The target is an SCP2 domain-containing protein from Chloroflexota.

Target sequence: MVTPRYFPPKELLRSAAMSRSRDDIARLFPEMVARFDPQKAEGINANVQFDLAGENGGLYWLKIADQQATLGEGRIENPKMTVRGAADDFAALAHGELNPMQAFMSGRIKIQGDMGLALRFMNMFNLG

Starting nanobody, numbered sequentially along the chain: QLQLQESGPGLVKPSETLSLTCTVSGGSVSDSSATWSWIRQPPGKGLEWIGHIDSSRKPYYNPSLKNRVTISVDTSKNQFSLKLSSVTAADTAVYYCARVGTGSFASPSRGQGTLVTVSS

The predicted pose of the binder on its target:
Amino acid sequence: MVTPRYFPPKELLRSAAMSRSRDDIARLFPEMVARFDPQKAEGINANVQFDLAGENGGLYWLKIADQQATLGEGRIENPKMTVRGAADDFAALAHGELNPMQAFMSGRIKIQGDMGLALRFMNMFNLG
Amino acid sequence: QLQLQESGPGLVKPSETLSLTCTVSGGSVSDSSATWSWIRQPPGKGLEWIGHIDSSRKPYYNPSLKNRVTISVDTSKNQFSLKLSSVTAADTAVYYCARVGTGSFASPSRGQGTLVTVSS
């Protein structure tokens, strides 16, 4: 299996609900990549920047190309979109405690750049 | 100041087509820096993206709604519209239109919403 491993939401929720360390926040991104659906990424070539605020936040990126998603830390060049929010809100999104569209419409998660990609992004990663 | 207002029937029968229009004032649906979106919130549930249309008139739809959605733009009236075919009770929701711009990290602009009930 060359694809990322799927993590059941309940197991992820239990682990993250008990701890919010920087390592716990960083683990959210490999788990998101594990939910990646290559069939829904056809024709997409994009860099995505994440800017997580707060004490245990940080900078993360995803590169989607050739129906694959790769992950890194730090800044990536030429992002088609940048997603900004508190690290705790990202954890709540990953655990199904916060609806992504509601978070965006209320301003808890802010997006700059390609909004078409942003809306399709949730579909590629089976996010809410 | 940008204003968005939803209009259309509040009651739709099952199997029929839900049809809504969003009238834009204080801005233009032809704005190349914007996307024009339809969003809904069923009772007791979270917000769900229905779809959007960009400045090139290319629509993007939520795959969970399959091929039931059509979004179109009428530049002469400065409006964009939603059609959702073959509705069921599950499509009962408050429907919102919204503008989402590119650029700064600003929140989207949306209308007040309109309740559409699917009922016999």

All structures and outcomes here are computed by a model, and none has been tested experimentally.

The first variant changes threonine 102 to tyrosine and phenylalanine 105 to isoleucine, both in the binder's CDR3, and predicted binding is greatly reduced. In the parent, Thr102 grazes target Gly113, while Phe105 lies against target strand residues Thr82, Arg84, Lys110, Ile111 and Gln112. The model cannot place the variant reliably, and either substitution could be responsible. The starting design remains the parent.

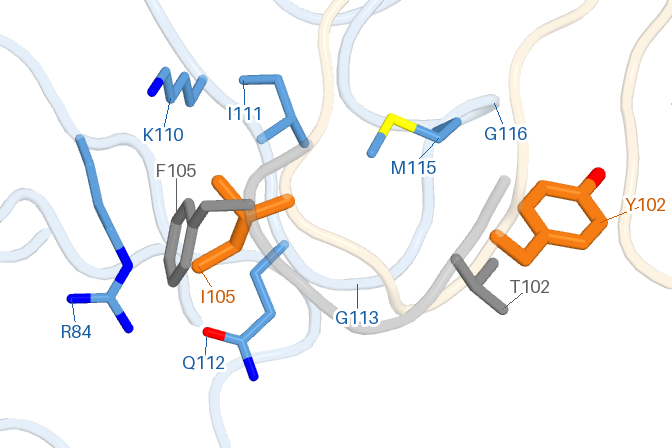
Threonine 102 to tyrosine and phenylalanine 105 to isoleucine, with old side chains gray, new ones orange and target residues, including Arg84, Lys110 and Gly113, blue. Here and below, any dashes link polar atoms that lie close in one sampled model; a bond that most other predictions lack is treated as absent in the text.

Changing valine 100 to isoleucine in CDR3 makes the modelled interaction stronger. Both side chains rest against target Phe104 and Met115, so the extra methylene group probably fills the same hydrophobic space more fully. Ile100 is carried forward.

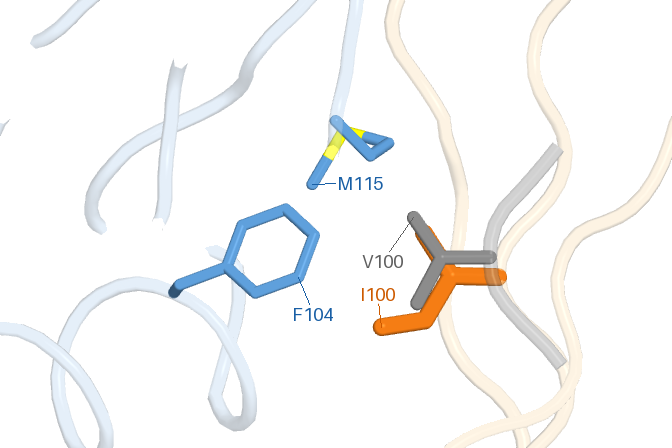
Valine 100 to isoleucine, with target Phe104 and Met115.

With serine 107 to proline in CDR3, predicted binding is essentially unchanged. The serine has no consistent partner, whereas the proline meets target Gly107. Elsewhere, binder Thr102 gains a main-chain hydrogen bond with target Gly113, and binder Leu47 loses its backbone bond to target Asn99. These shifts may offset each other, and the parent is kept.

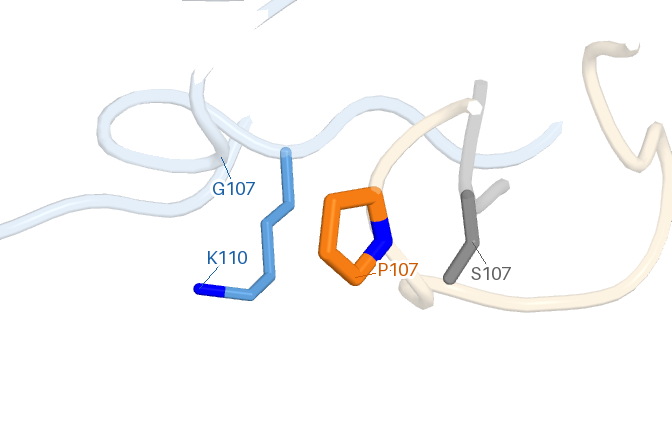
Serine 107 to proline, with target Gly107 and Lys110.

A variant with proline 108 to tryptophan in CDR3 is far less likely to bind, by the model. Pro108 sits against target Phe104 and Met105, but with tryptophan no dependable bound arrangement emerges. The indole may be too large for this helical surface, or the loop may need proline's rigidity. Pro108 stays.

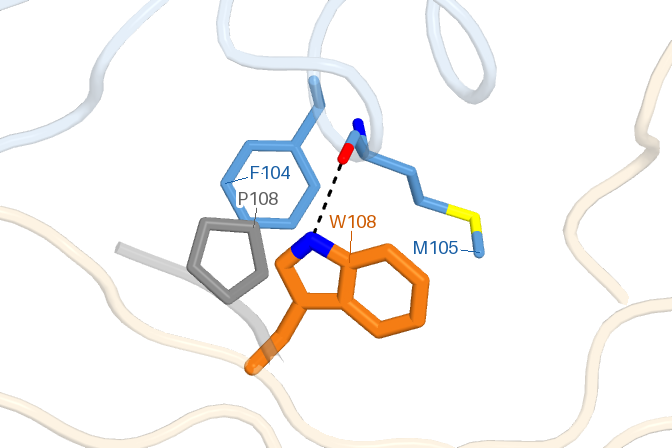
Proline 108 to tryptophan, with target Phe104 and Met105.

Together, tyrosine 60 to aspartate in CDR2 and glycine 101 to aspartate in CDR3 improve predicted binding. Position 60 trades a glancing contact with target Arg120 for an equally faint one with Gly116, and position 101 has no stable contact before or after. The backbone of binder Gly103 gains a hydrogen bond to target Gln112, which suggests a better-seated loop, although neither substitution can be credited alone. Both enter the parent.

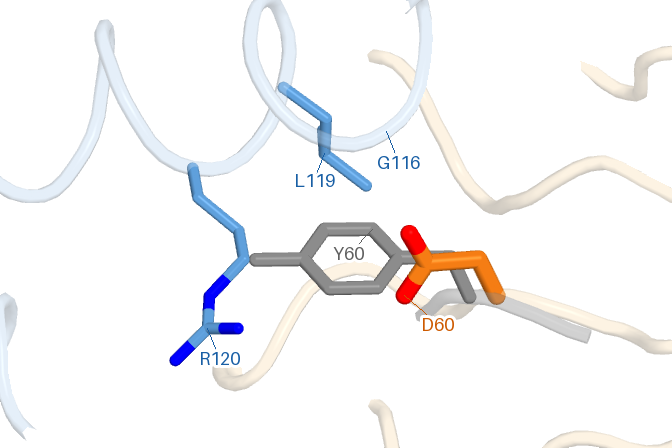
Tyrosine 60 to aspartate, with target Gly116, Leu119 and Arg120.

The variant combining threonine 102 to valine and serine 104 to alanine, both in CDR3, is predicted to bind more weakly. Val102 keeps the main-chain hydrogen bond with target Gly113 but loses threonine's side-chain bond to that residue and its contact with target Met115. Position 104 skims target Ile111 and Gln112 either way. The missing threonine hydroxyl is a plausible cause, though it is not tested separately, and neither substitution is kept.

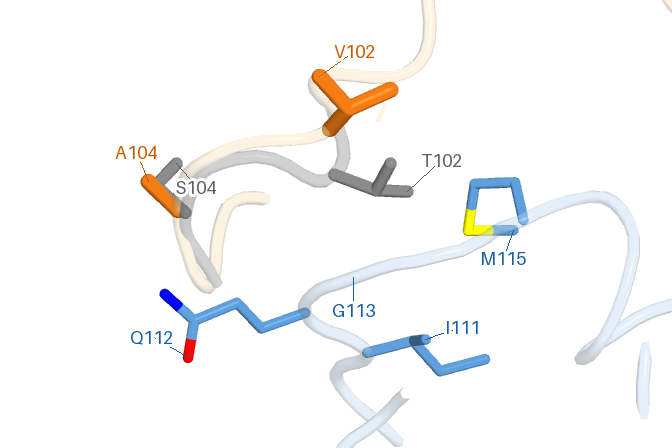
Threonine 102 to valine and serine 104 to alanine, with target Ile111, Gln112, Gly113 and Met115.

Changing serine 104 to proline in CDR3 weakens the modelled interaction. Of serine's light contacts with target Ile111 and Gln112, only the latter remains. Hydrogen bonds from binder Gly103 to target Gln112 and from binder Ser107 to target Lys110 also disappear, suggesting that proline distorts the surrounding loop. The parent retains Ser104.

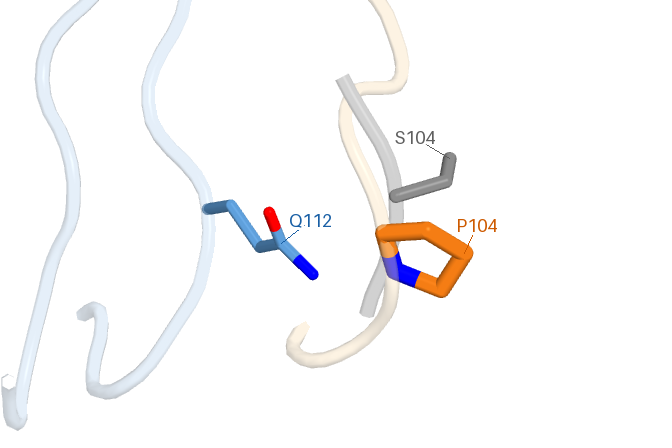
Serine 104 to proline, with target Gln112.

Glycine 103 to aspartate, also in CDR3, leaves predicted binding about the same. Both residues bond to target Gln112 through the backbone, so the added carboxylate appears to be tolerated without contributing. It is not adopted.

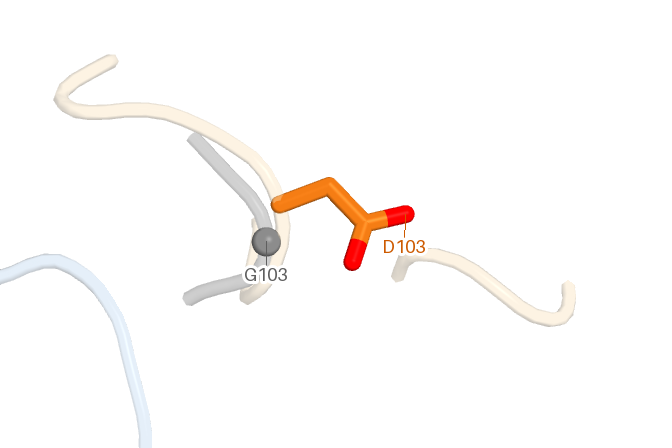
Glycine 103 to aspartate, with no target residue near enough to be drawn.

With glycine 103 to glutamate and serine 107 to proline in CDR3, the nanobody is predicted to bind more tightly. Position 103 gives up its backbone hydrogen bond to target Gln112 for a marginal contact, and position 107 exchanges a hydrogen bond to target Lys110 for packing against target Gly107. These contacts do not readily explain the gain. Proline may stiffen the loop, but alone it makes no clear difference in an earlier parent, so any benefit would depend on context. Both substitutions are carried forward.

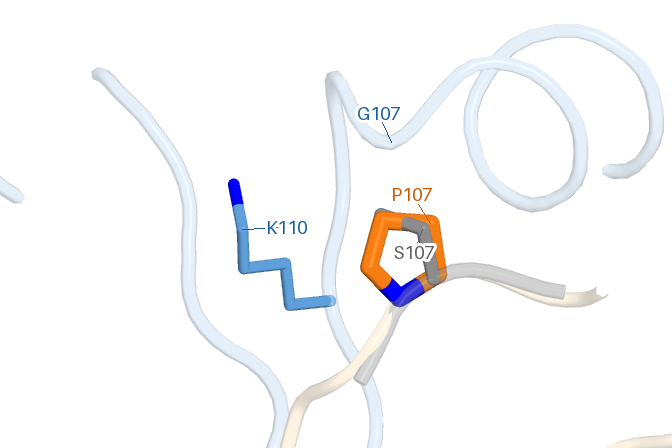
Serine 107 to proline, shown beside target Gly107 and Lys110.

Pairing aspartate 60 to tyrosine in CDR2 with phenylalanine 105 to threonine in CDR3 makes the modelled interaction much weaker. In this parent Asp60 forms a salt bridge with target Arg120, whereas tyrosine finds no lasting partner. Thr105 still reaches target Lys110 and Gln112 but not Thr82, Arg84 or Ile111, and binder Thr102 loses its main-chain bond with target Gly113. Both the lost charge and the lost ring may contribute, and the parent stands.

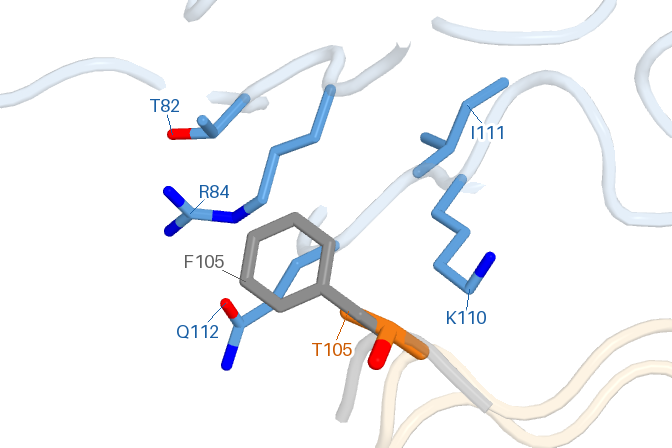
Phenylalanine 105 to threonine, with target Thr82, Arg84, Lys110, Ile111 and Gln112.

A CDR3 variant carrying isoleucine 100 to tyrosine and serine 104 to histidine is, by the model, less likely to bind. Tyr100 keeps isoleucine's partners, target Phe104 and Met115, and His104 brushes target Ile111 and Gln112 as serine does. Binder Pro107, however, loses contact with target Gly107. One or both bulkier side chains may displace the loop, and the pair is set aside.

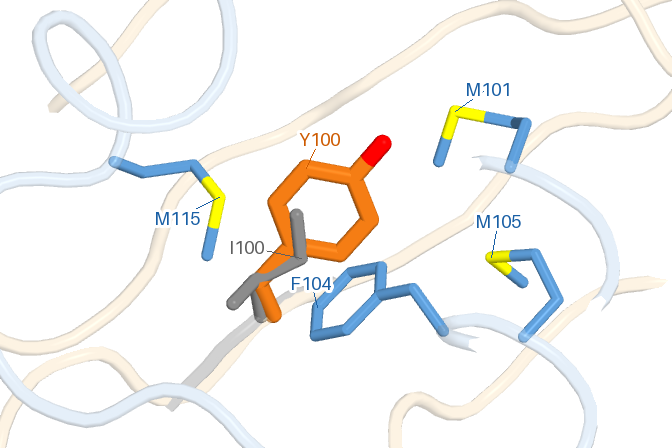
Isoleucine 100 to tyrosine, with target Met101, Phe104, Met105 and Met115.

After the substitution of threonine 35 to valine in CDR1, predicted binding is improved. Both residues lie against target Met115. Valine has nearly the same shape as threonine, with a methyl in place of the hydroxyl, which probably suits the nonpolar methionine better. Val35 joins the parent.

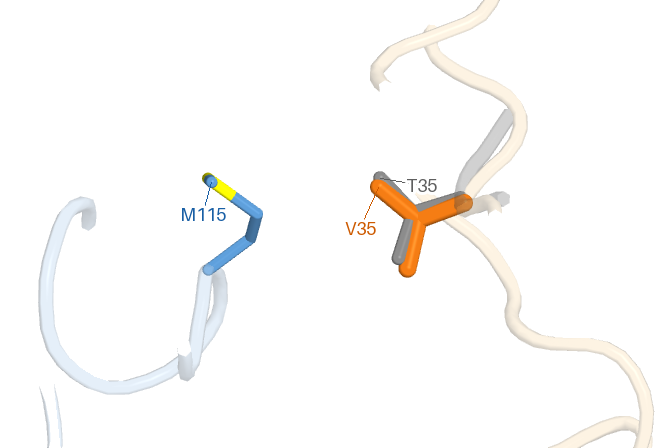
Threonine 35 to valine, with target Met115.

Proline 108 to tyrosine in CDR3 sharply reduces predicted binding. Where the proline fits against target Phe104 and Met105, the tyrosine variant yields no trustworthy complex. This matches the tryptophan result and again points to excess bulk or lost backbone restraint. Proline is retained.

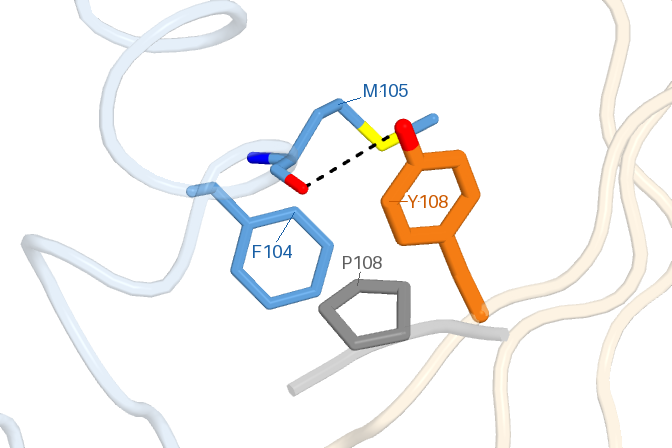
Proline 108 to tyrosine, with target Phe104 and Met105.

With aspartate 60 to glutamate in CDR2, the modelled interaction is about as strong as before. Asp60 now rests against target Gly116, as does the glutamate, and binder Asn62 gains a contact with target Leu119. The site seems to accept either length of acidic side chain, and Asp60 stays.

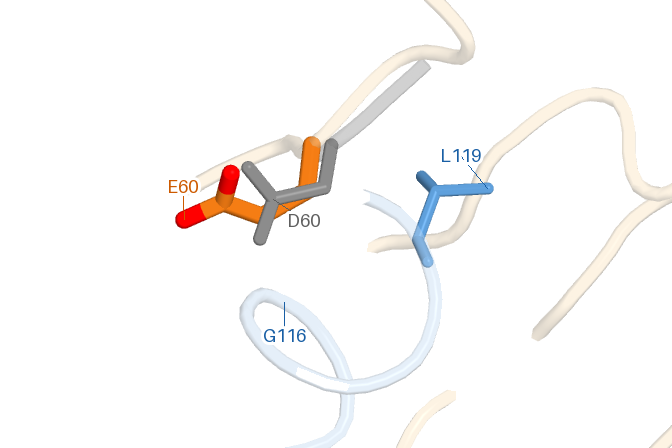
Aspartate 60 to glutamate, with target Gly116 and Leu119.

The variant with phenylalanine 105 to leucine in CDR3 is predicted to bind far more weakly. Leucine holds on to target Lys110 and Gln112 but loses Thr82, Arg84 and Ile111, and the main-chain bond between binder Thr102 and target Gly113 is lost too. New contacts from binder Trp49, His52 and Asn62 to target Arg120, Leu119 and Asn123, respectively, do not compensate. This substitution isolates position 105 and suggests that hydrophobicity is not enough there without a broad, flat ring. Phe105 is kept.

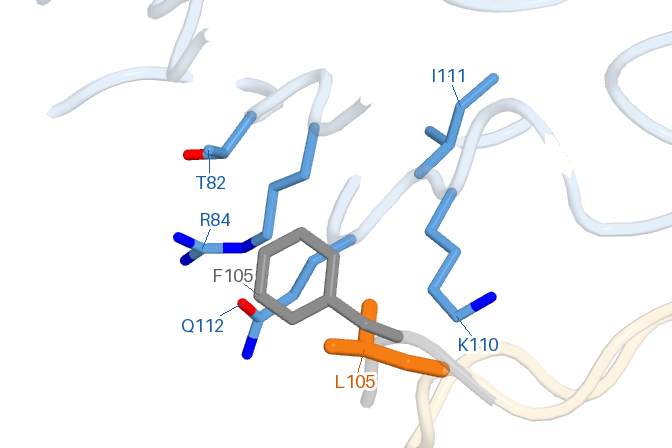
Phenylalanine 105 to leucine, with target Thr82, Arg84, Lys110, Ile111 and Gln112.

The best design overall differs from the start by Val35, Asp60, Ile100, Asp101, Glu103 and Pro107. It is predicted to bind much more tightly than the start, with a confidently modelled interface.

Final sequence: QLQLQESGPGLVKPSETLSLTCTVSGGSVSDSSAVWSWIRQPPGKGLEWIGHIDSSRKPDYNPSLKNRVTISVDTSKNQFSLKLSSVTAADTAVYYCARIDTESFAPPSRGQGTLVTVSS

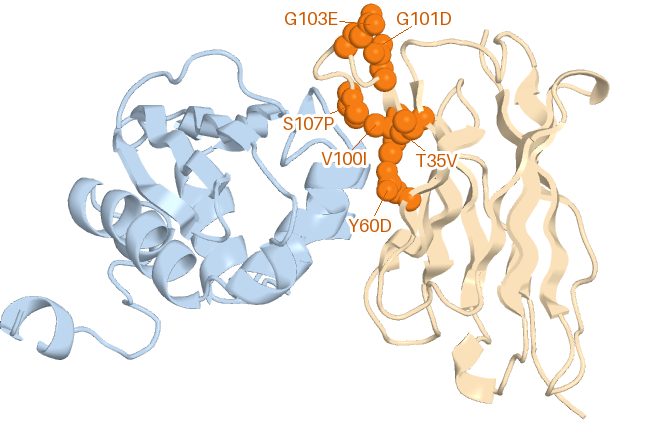
The final complex, with the target pale blue, the binder pale orange and side chains that differ from the start as orange spheres.

The predictions favor a binder that covers the target's methionine-rich helices with well-fitted nonpolar side chains. Valine at 35 suits target Met115, isoleucine at 100 suits target Phe104 and Met115, and proline at 108 suits target Phe104 and Met105. The binder's framework extends this surface, with Ile39, Leu47, Trp49 and Arg110 together covering target Met101 and Met105.

Along the target's strands, the model favors phenylalanine at 105, supported by threonine at 102 hydrogen bonding to target Gln112 and Gly113. Acidic residues at 60, 101 and 103 and proline at 107 are compatible with stronger predicted binding, although their gains appear only in pairs. The predictions argue against large aromatics at 108, smaller nonaromatic residues at 105 and proline at 104. Less certainly, because each is seen only alongside another substitution, they also disfavor tyrosine at 100 and valine or tyrosine at 102.